The target is a ribbon-helix-helix protein CopG domain-containing protein from Alphaproteobacteria, possibly just one domain of it.

Target sequence: MIVVASDSEDEVKAPEAATTQRRVYALPTEMVERIVEYQQEKGFQSEVEAVRRLLDEALKSRDTPSKIINRFLARLEAHRVVAEAVKDVLVGHPMVEELKFQRDQVTAKITGTPQITISDSGTVSVDSPDWSWIPNSRSAPFGPGRLDDGDPPF

Starting minibinder: QSLLDYVYNIAVVVAQLLGDEDEEITLRVPEDGDVELRFNNGEPIKLSGGDDADEFEEALVDFLRNSDDDDDDDEKLARSIKRAFEAIKKQ

A model of the two together, with the target as the first chain:
């Protein structure tokens, strides 16, 4: 028997953590004009929404395949459902080129990777013996990853 | 891309309804082209602007009906899929 009636409202997170922060940037006029054009093209309700979408896409484009896989596995552990983890992490991700859905697993083609299959149990399978990824672990067992260094200061 | 998000969300839901573990739904997102949808090893369906969501719904319903024998469970499944589409559209 599943006790789903635990009312998600009773599980409301404490409000002490800020979910947004304000920063002020001065942007070139031409850049602002392009942002407004994007807002109008996509039909966003506000300029801020357009900026958030552009920044989100740009930041996601800097993701490494290992980051994407690890984020997916963390969401899969939390949701216990492959479909929900796919929705949270892979859908709309600019580096995801192809998604193949099956009942209990998903296969993704990420930019620069072979096909990667992840089951509902969290098993990651890759059909290329020369490609590897770095699990979230302080004592990761893999040697030098091809996903090292180069992060910007922020 | 609301259309792309819509197609992904439906594909994820429908994948949970596949009757055979070997069945698959493939979405390909080309860099500068239309999103492609493929059932198993079938012909890709390109989803372009306009009424692409309706075309996707029709193709998916037709695929599911053809994958099962003709019985009452097929009608219930098709209604469940249609209701899922309507619920996602309201998001």
């Amino acid at each position: 028997m599943i006790v789903v009636a635990s009312d998600s409202e009773d599980e409301v997170k404490a409000p002490e953590a800020a979910t947004t922060q304000r920063r002020v940037y001065a942007l070139p006029t031409e850049m602002v004009e392009r942002i407004v054009e994007y807002q109008q093209e996509k039909g966003f309700q506000s300029e801020v929404e357009a900026v958030r979408r552009l920044l989100d896409e740009a930041l996601k484009s800097r993701d490494t395949p290992s980051k994407i896989i690890n984020r997916f596995l963390a969401r899969l552990e939390a949701h216990r459902v492959v479909a929900e983890a796919v929705k949270d992490v892979l859908v709309g991700h600019p580096m995801v080129e192809e998604l193949k859905f099956q009942r209990d697993q998903v296969t993704a083609k990420i930019t620069g990777t072979p096909q990667i299959t992840i089951s509902d149990s969290g098993t990651v399978s890759v059909d290329s013996p020369d490609w590897s990824w770095i699990p979230n672990s302080r004592s990761a067992p893999f040697g030098p990853g091809r996903l090292d260094d180069g992060d910007p200061p922020f | 891309q609301s259309l792309l998000d819509y197609v992904y969300n439906i594909a994820v839901v429908v994948a949970q309804l596949l009757g055979d573990e070997d069945e698959e739904i493939t979405l390909r997102v080309p860099e500068d082209g239309d999103v492609e949808l493929r059932f198993n090893n079938g012909e890709p369906i390109k989803l372009s602007g306009g009424d692409d969501a309706d075309e996707f719904e029709e193709a998916l319903v037709d695929f599911l009906r053809n994958s099962d024998d003709d019985d009452d469970d097929d009608e219930k499944l098709a209604r469940s899929i249609k209701r899922a589409f309507e619920a996602i559209k309201k998001q």

Every structure and binding outcome here comes from computation, and none has been measured.

The first step is V12I in the binder's first helix: no predicted change in binding. Valine rests against target A83 and F101, and isoleucine keeps both while also reaching K87. The extra carbon seems to fit without adding anything useful, so the starting design remains the current lead.

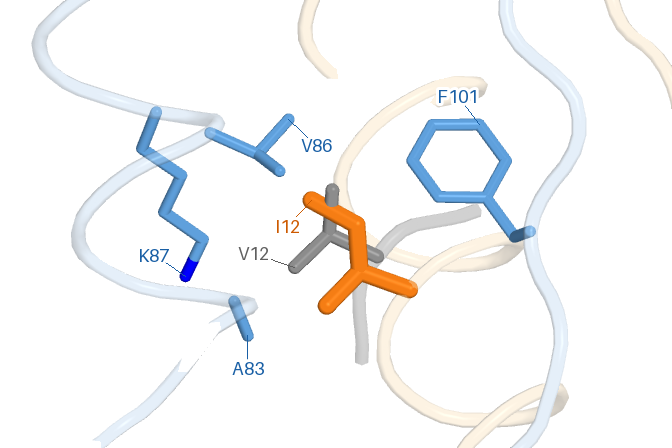
V12I beside target A83, V86, K87 and F101, with the old side chain in gray, the new one in orange and the target in blue. Here and below, any dashes link polar atoms that lie close in one sampled model; only those that persist from model to model count as bonds in the text.

Predicted binding verdict, L27V in the binder: improved. This strand residue makes a backbone hydrogen bond with target L99 either way, but valine gives up leucine's packing against target F101. A shorter side chain may let the strand settle more comfortably, and valine generally suits strands. V27 goes into the current lead.

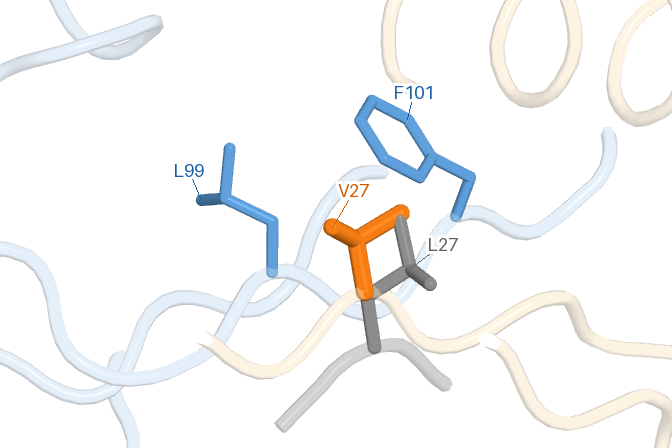
L27V with target L99 and F101.

It would seem that E21P leaves predicted affinity for the target higher. The loop glutamate only grazes target Q102 and R103, whereas proline lies against R103, and binder A15 now meets Q102. Proline restricts the backbone, which may hold the loop in a useful shape. The swap is kept.

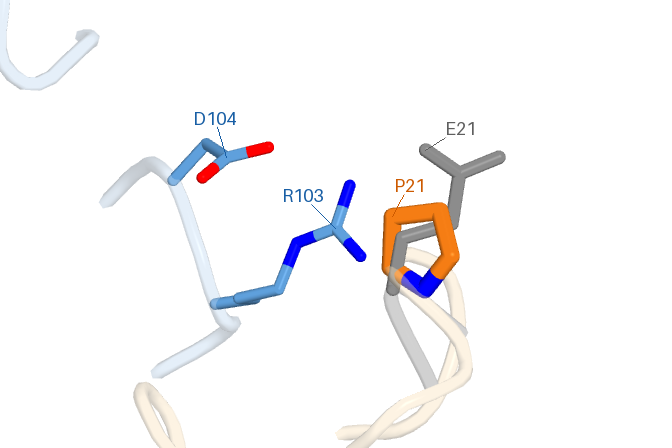
E21P with target R103 and D104.

On this prediction, G19M in the same loop would make binding stronger. Glycine's backbone hydrogen bond to target R103 disappears, and methionine only brushes F101 and R103. Elsewhere, binder D5 gains a hydrogen bond to the backbone of target G92. A small shift in pose may matter more here than the methionine's own contacts. M19 joins the current lead.

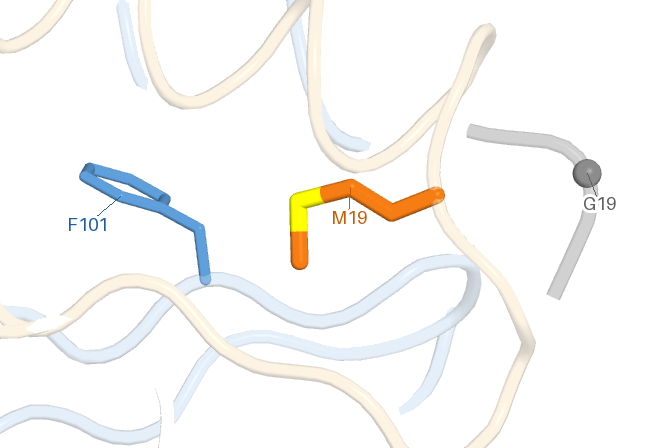
G19M near target F101, with the old binder laid onto the new pose.

The computed effect of S80N on binding is neutral. The position is in the binder's third helix, where neither serine nor asparagine has a lasting contact with the target, so there is little to gain or lose. S80 stays.

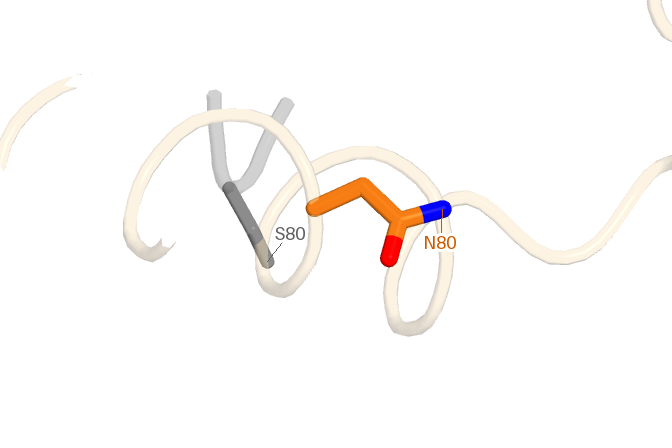
S80N, with the old binder laid onto the new pose and no target residue near enough to draw.

Next is D20S: no change in modelled binding. Both side chains sit in the binder loop and hardly reach target R103, so the negative charge apparently contributes little. The hydrogen bond from binder D5 to target G92 also drops out, at no evident cost. The current lead keeps D20.

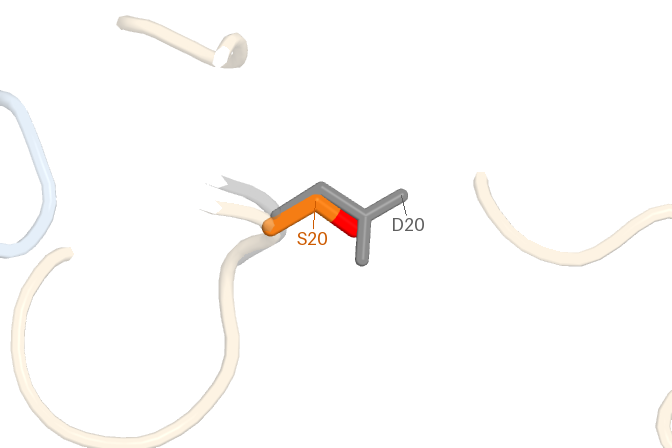
D20S, with no target residue close enough to show.

Predicted binding verdict, V27I in the binder: worsened. Isoleucine keeps the backbone bond with target L99 and restores packing on F101, but binder V12 loses target V86 and binder D5 loses its bond to G92. Leucine and isoleucine both touch F101 and both trail valine, which suggests that extra bulk here nudges the neighboring helix out of its best position. V27 stays.

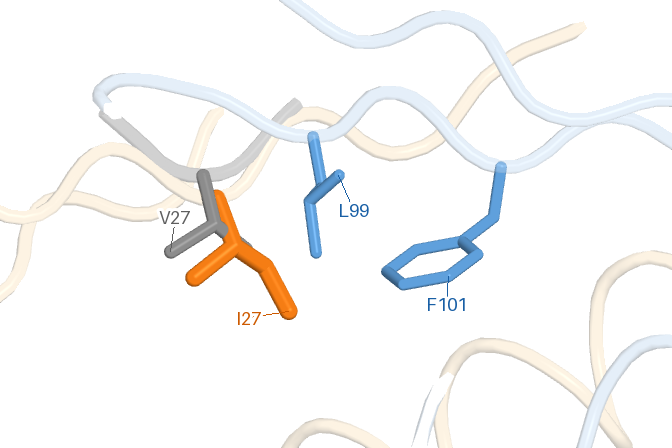
V27I with target L99 and F101.

Together, V29G and P30K appear to leave computed affinity higher. Valine's backbone hydrogen bond with target E97 gives way to a faint contact from glycine, and neither proline nor lysine at 30 engages the target consistently. The contacts don't explain the gain. The end of the strand may be relaxing, but this step cannot separate the swaps. Both are carried forward.

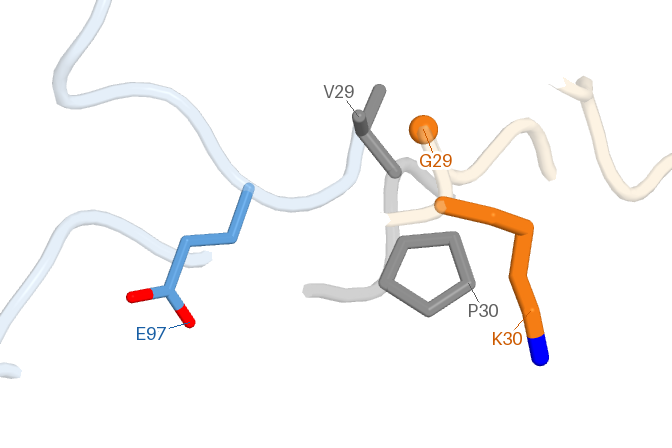
V29G and P30K near target E97.

On this prediction, D5E with V12M would make binding weaker. In the binder's first helix, glutamate still lies against target V91 but lacks aspartate's hydrogen bond to G92. Methionine keeps target A83, V86 and F101 and adds K87. Similar contact changes were harmless with D20S and V12I, so the cause is unclear, though methionine could be too long for the space. Neither is kept.

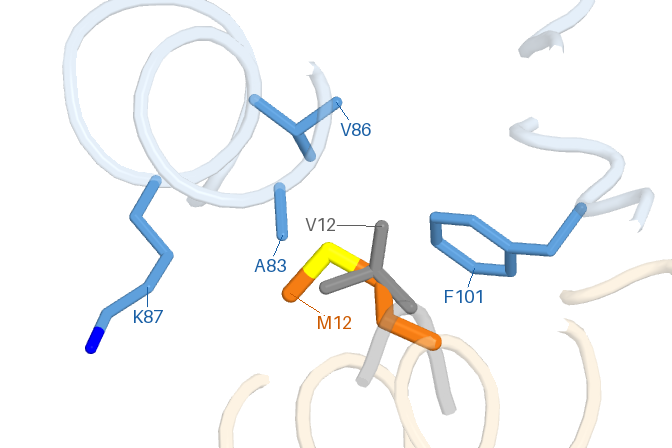
V12M among target A83, V86, K87 and F101.

The predicted effect of I25D on binding is severely detrimental. Isoleucine sits in the binder strand, its backbone hydrogen-bonded to target F101, while with aspartate the model finds no reliable placement for the binder. A charged residue that favors strands poorly probably disrupts this pairing or the fold behind it. I25 stays.

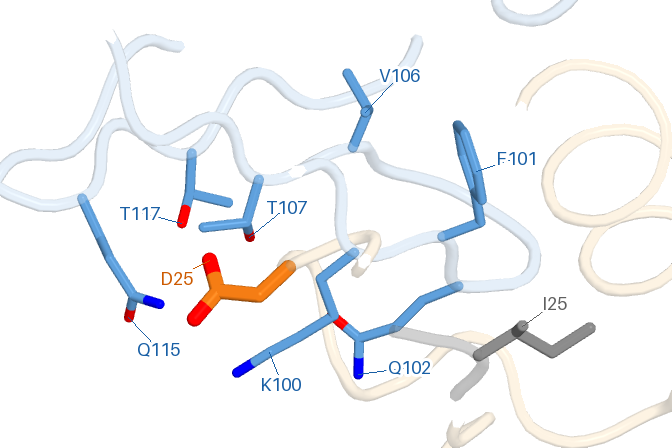
I25D laid onto the earlier design's pose, with target K100, F101, Q102, V106, T107, Q115 and T117.

Then come N9H and R28L together: a worse binder, by prediction. In the helix, asparagine rests on target V91, whereas histidine contacts K87 instead. In the strand, leucine still lies against target E98 but lacks arginine's complementary charge. Either change could be responsible, and the current lead takes neither.

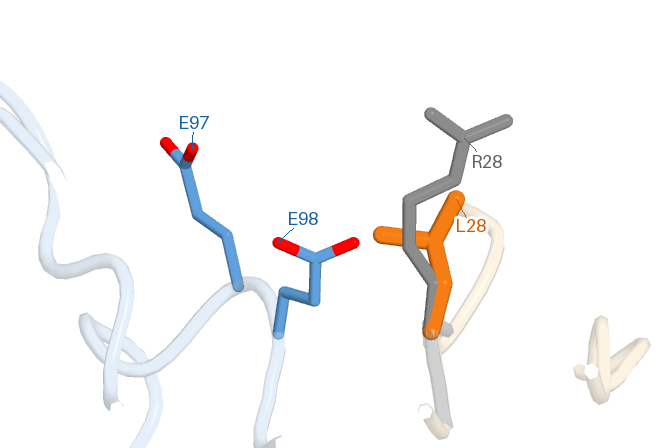
R28L with target E97 and E98.

Modelled binding verdict, G29L in the binder: worsened. Leucine brings back the backbone hydrogen bond with target E97, yet that is not enough to match glycine. With K30 present in both designs, this suggests that glycine's small size or flexibility is useful at the end of the strand. G29 stays.

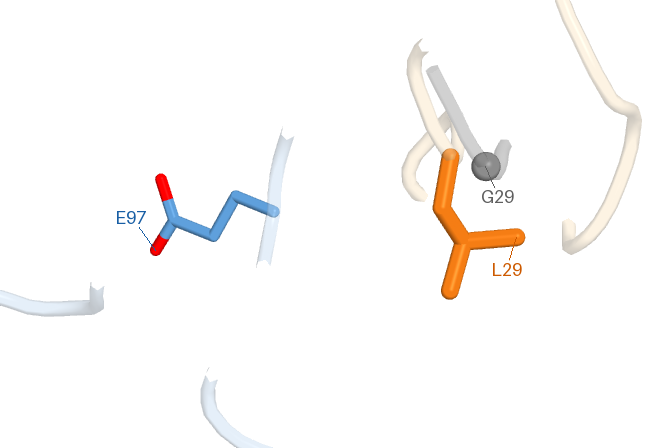
G29L beside target E97.

It would seem that Y8E leaves predicted affinity where it was. Glutamate touches the same target residues as tyrosine, V91, L99 and F101, and forms a hydrogen bond to the G92 backbone as binder D5 loses its own. Binder V12 also reaches target K87. The aromatic ring looks dispensable, perhaps because glutamate's methylenes cover part of the patch while its tip finds a polar partner. The current lead keeps Y8.

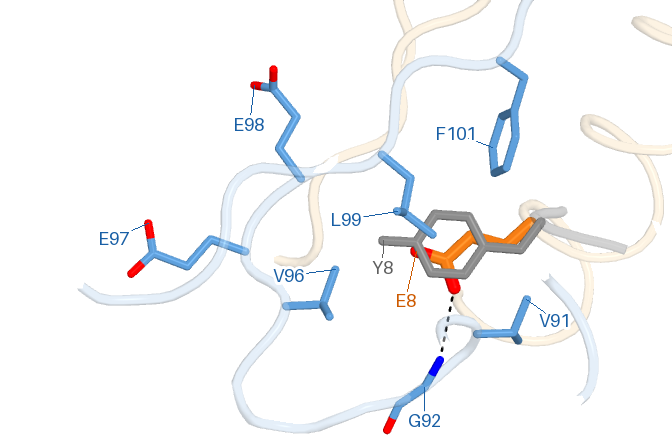
Y8E with target V91, G92, V96, E97, E98, L99 and F101.

On this prediction, D5N with E24L would make binding no different. Asparagine preserves both the packing on target V91 and the hydrogen bond to G92. Leucine keeps target Q102 but loses the contact and salt bridge with K100, which binder T26 now leans against. The salt bridge appears replaceable, at least in this combination. Neither swap is adopted.

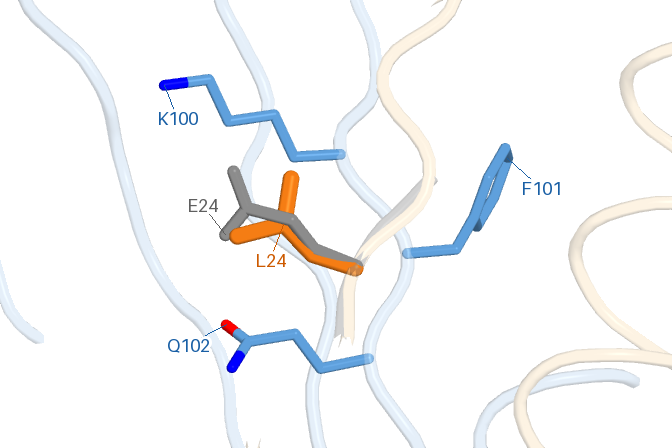
E24L with target K100, F101 and Q102.

The computed effect of R28V on binding is neutral. Valine lies against target E98 as arginine does, and binder G29 gains a backbone hydrogen bond with target E97. A positive charge is evidently not required here, and valine's preference for strands may make up for it. R28 stays.

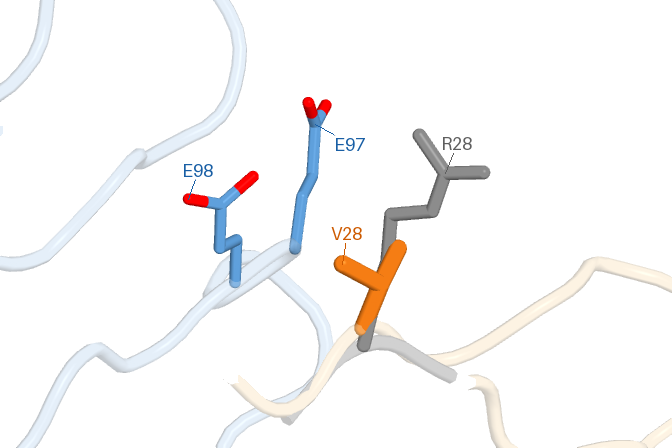
R28V with target E97 and E98.

Now I25V: a far worse binder, as modelled. The backbone hydrogen bond with target F101 survives, so the contacts don't account for so large a drop. Since aspartate also fares very badly, the position may need isoleucine's full hydrophobic bulk to support the strand. I25 stays.

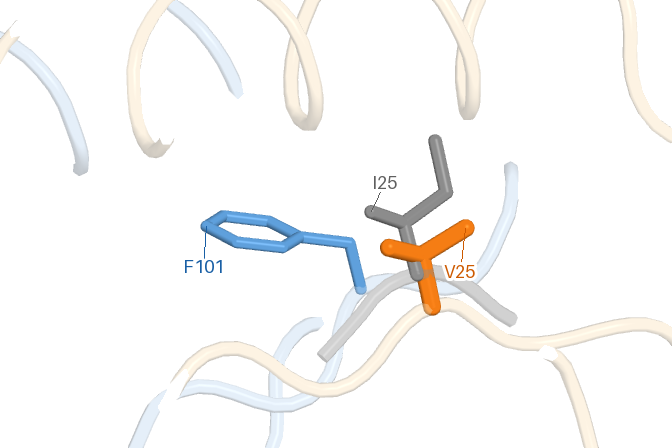
I25V beside target F101.

The best design overall is the one reached with V29G and P30K, which also carries L27V, E21P and G19M. It is predicted to bind far better than the start, with a confidently modelled interface.

Final sequence: QSLLDYVYNIAVVVAQLLMDPDEEITVRGKEDGDVELRFNNGEPIKLSGGDDADEFEEALVDFLRNSDDDDDDDEKLARSIKRAFEAIKKQ

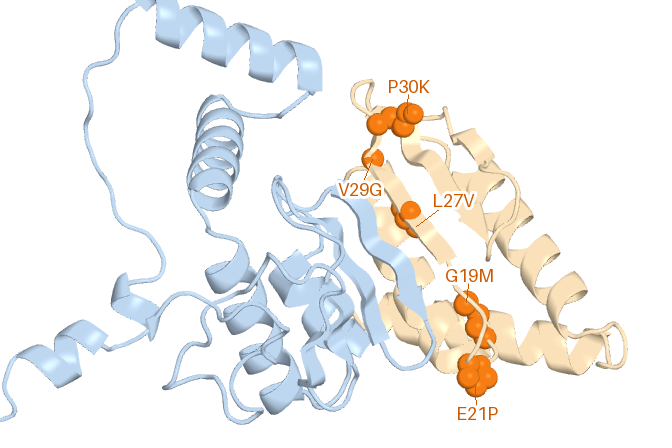
The whole final complex, with the target in pale blue, the binder in pale orange and the side chains that differ from the start as orange spheres.

The predictions favor a binder that pairs a strand with the target's strand and lays a helix over the adjoining hydrophobic surface. The backbones of binder 25 and 27 bond to target F101 and L99, while binder T26 and R28 lie against target E98. From the helix, binder Y8, A11, V12 and A15 gather around target F101, with Y8 also covering target V91 and L99, and V12 covering A83 and V86. At the edges, binder D5 and N9 meet target V91, P21 meets R103, E24 meets K100 and Q102, and Q91 meets K87.

In the binder, the modelled preferences are isoleucine at 25, compact valine at 27, proline at 21, methionine over glycine at 19, and glycine at 29, tested alongside lysine at 30. Position 12 accepts valine or isoleucine. There is also room for glutamate at 8, serine at 20, valine at 28, asparagine at 80, and asparagine at 5 together with leucine at 24.

Above all, the predictions argue against shrinking or charging position 25. They also disfavor extra bulk at 27 or 29, and the pairs D5E with V12M and N9H with R28L. An added contact or hydrogen bond is not in itself a reason to keep a swap, since predicted binding to this target seems to depend more on how well the strand and helix fit together.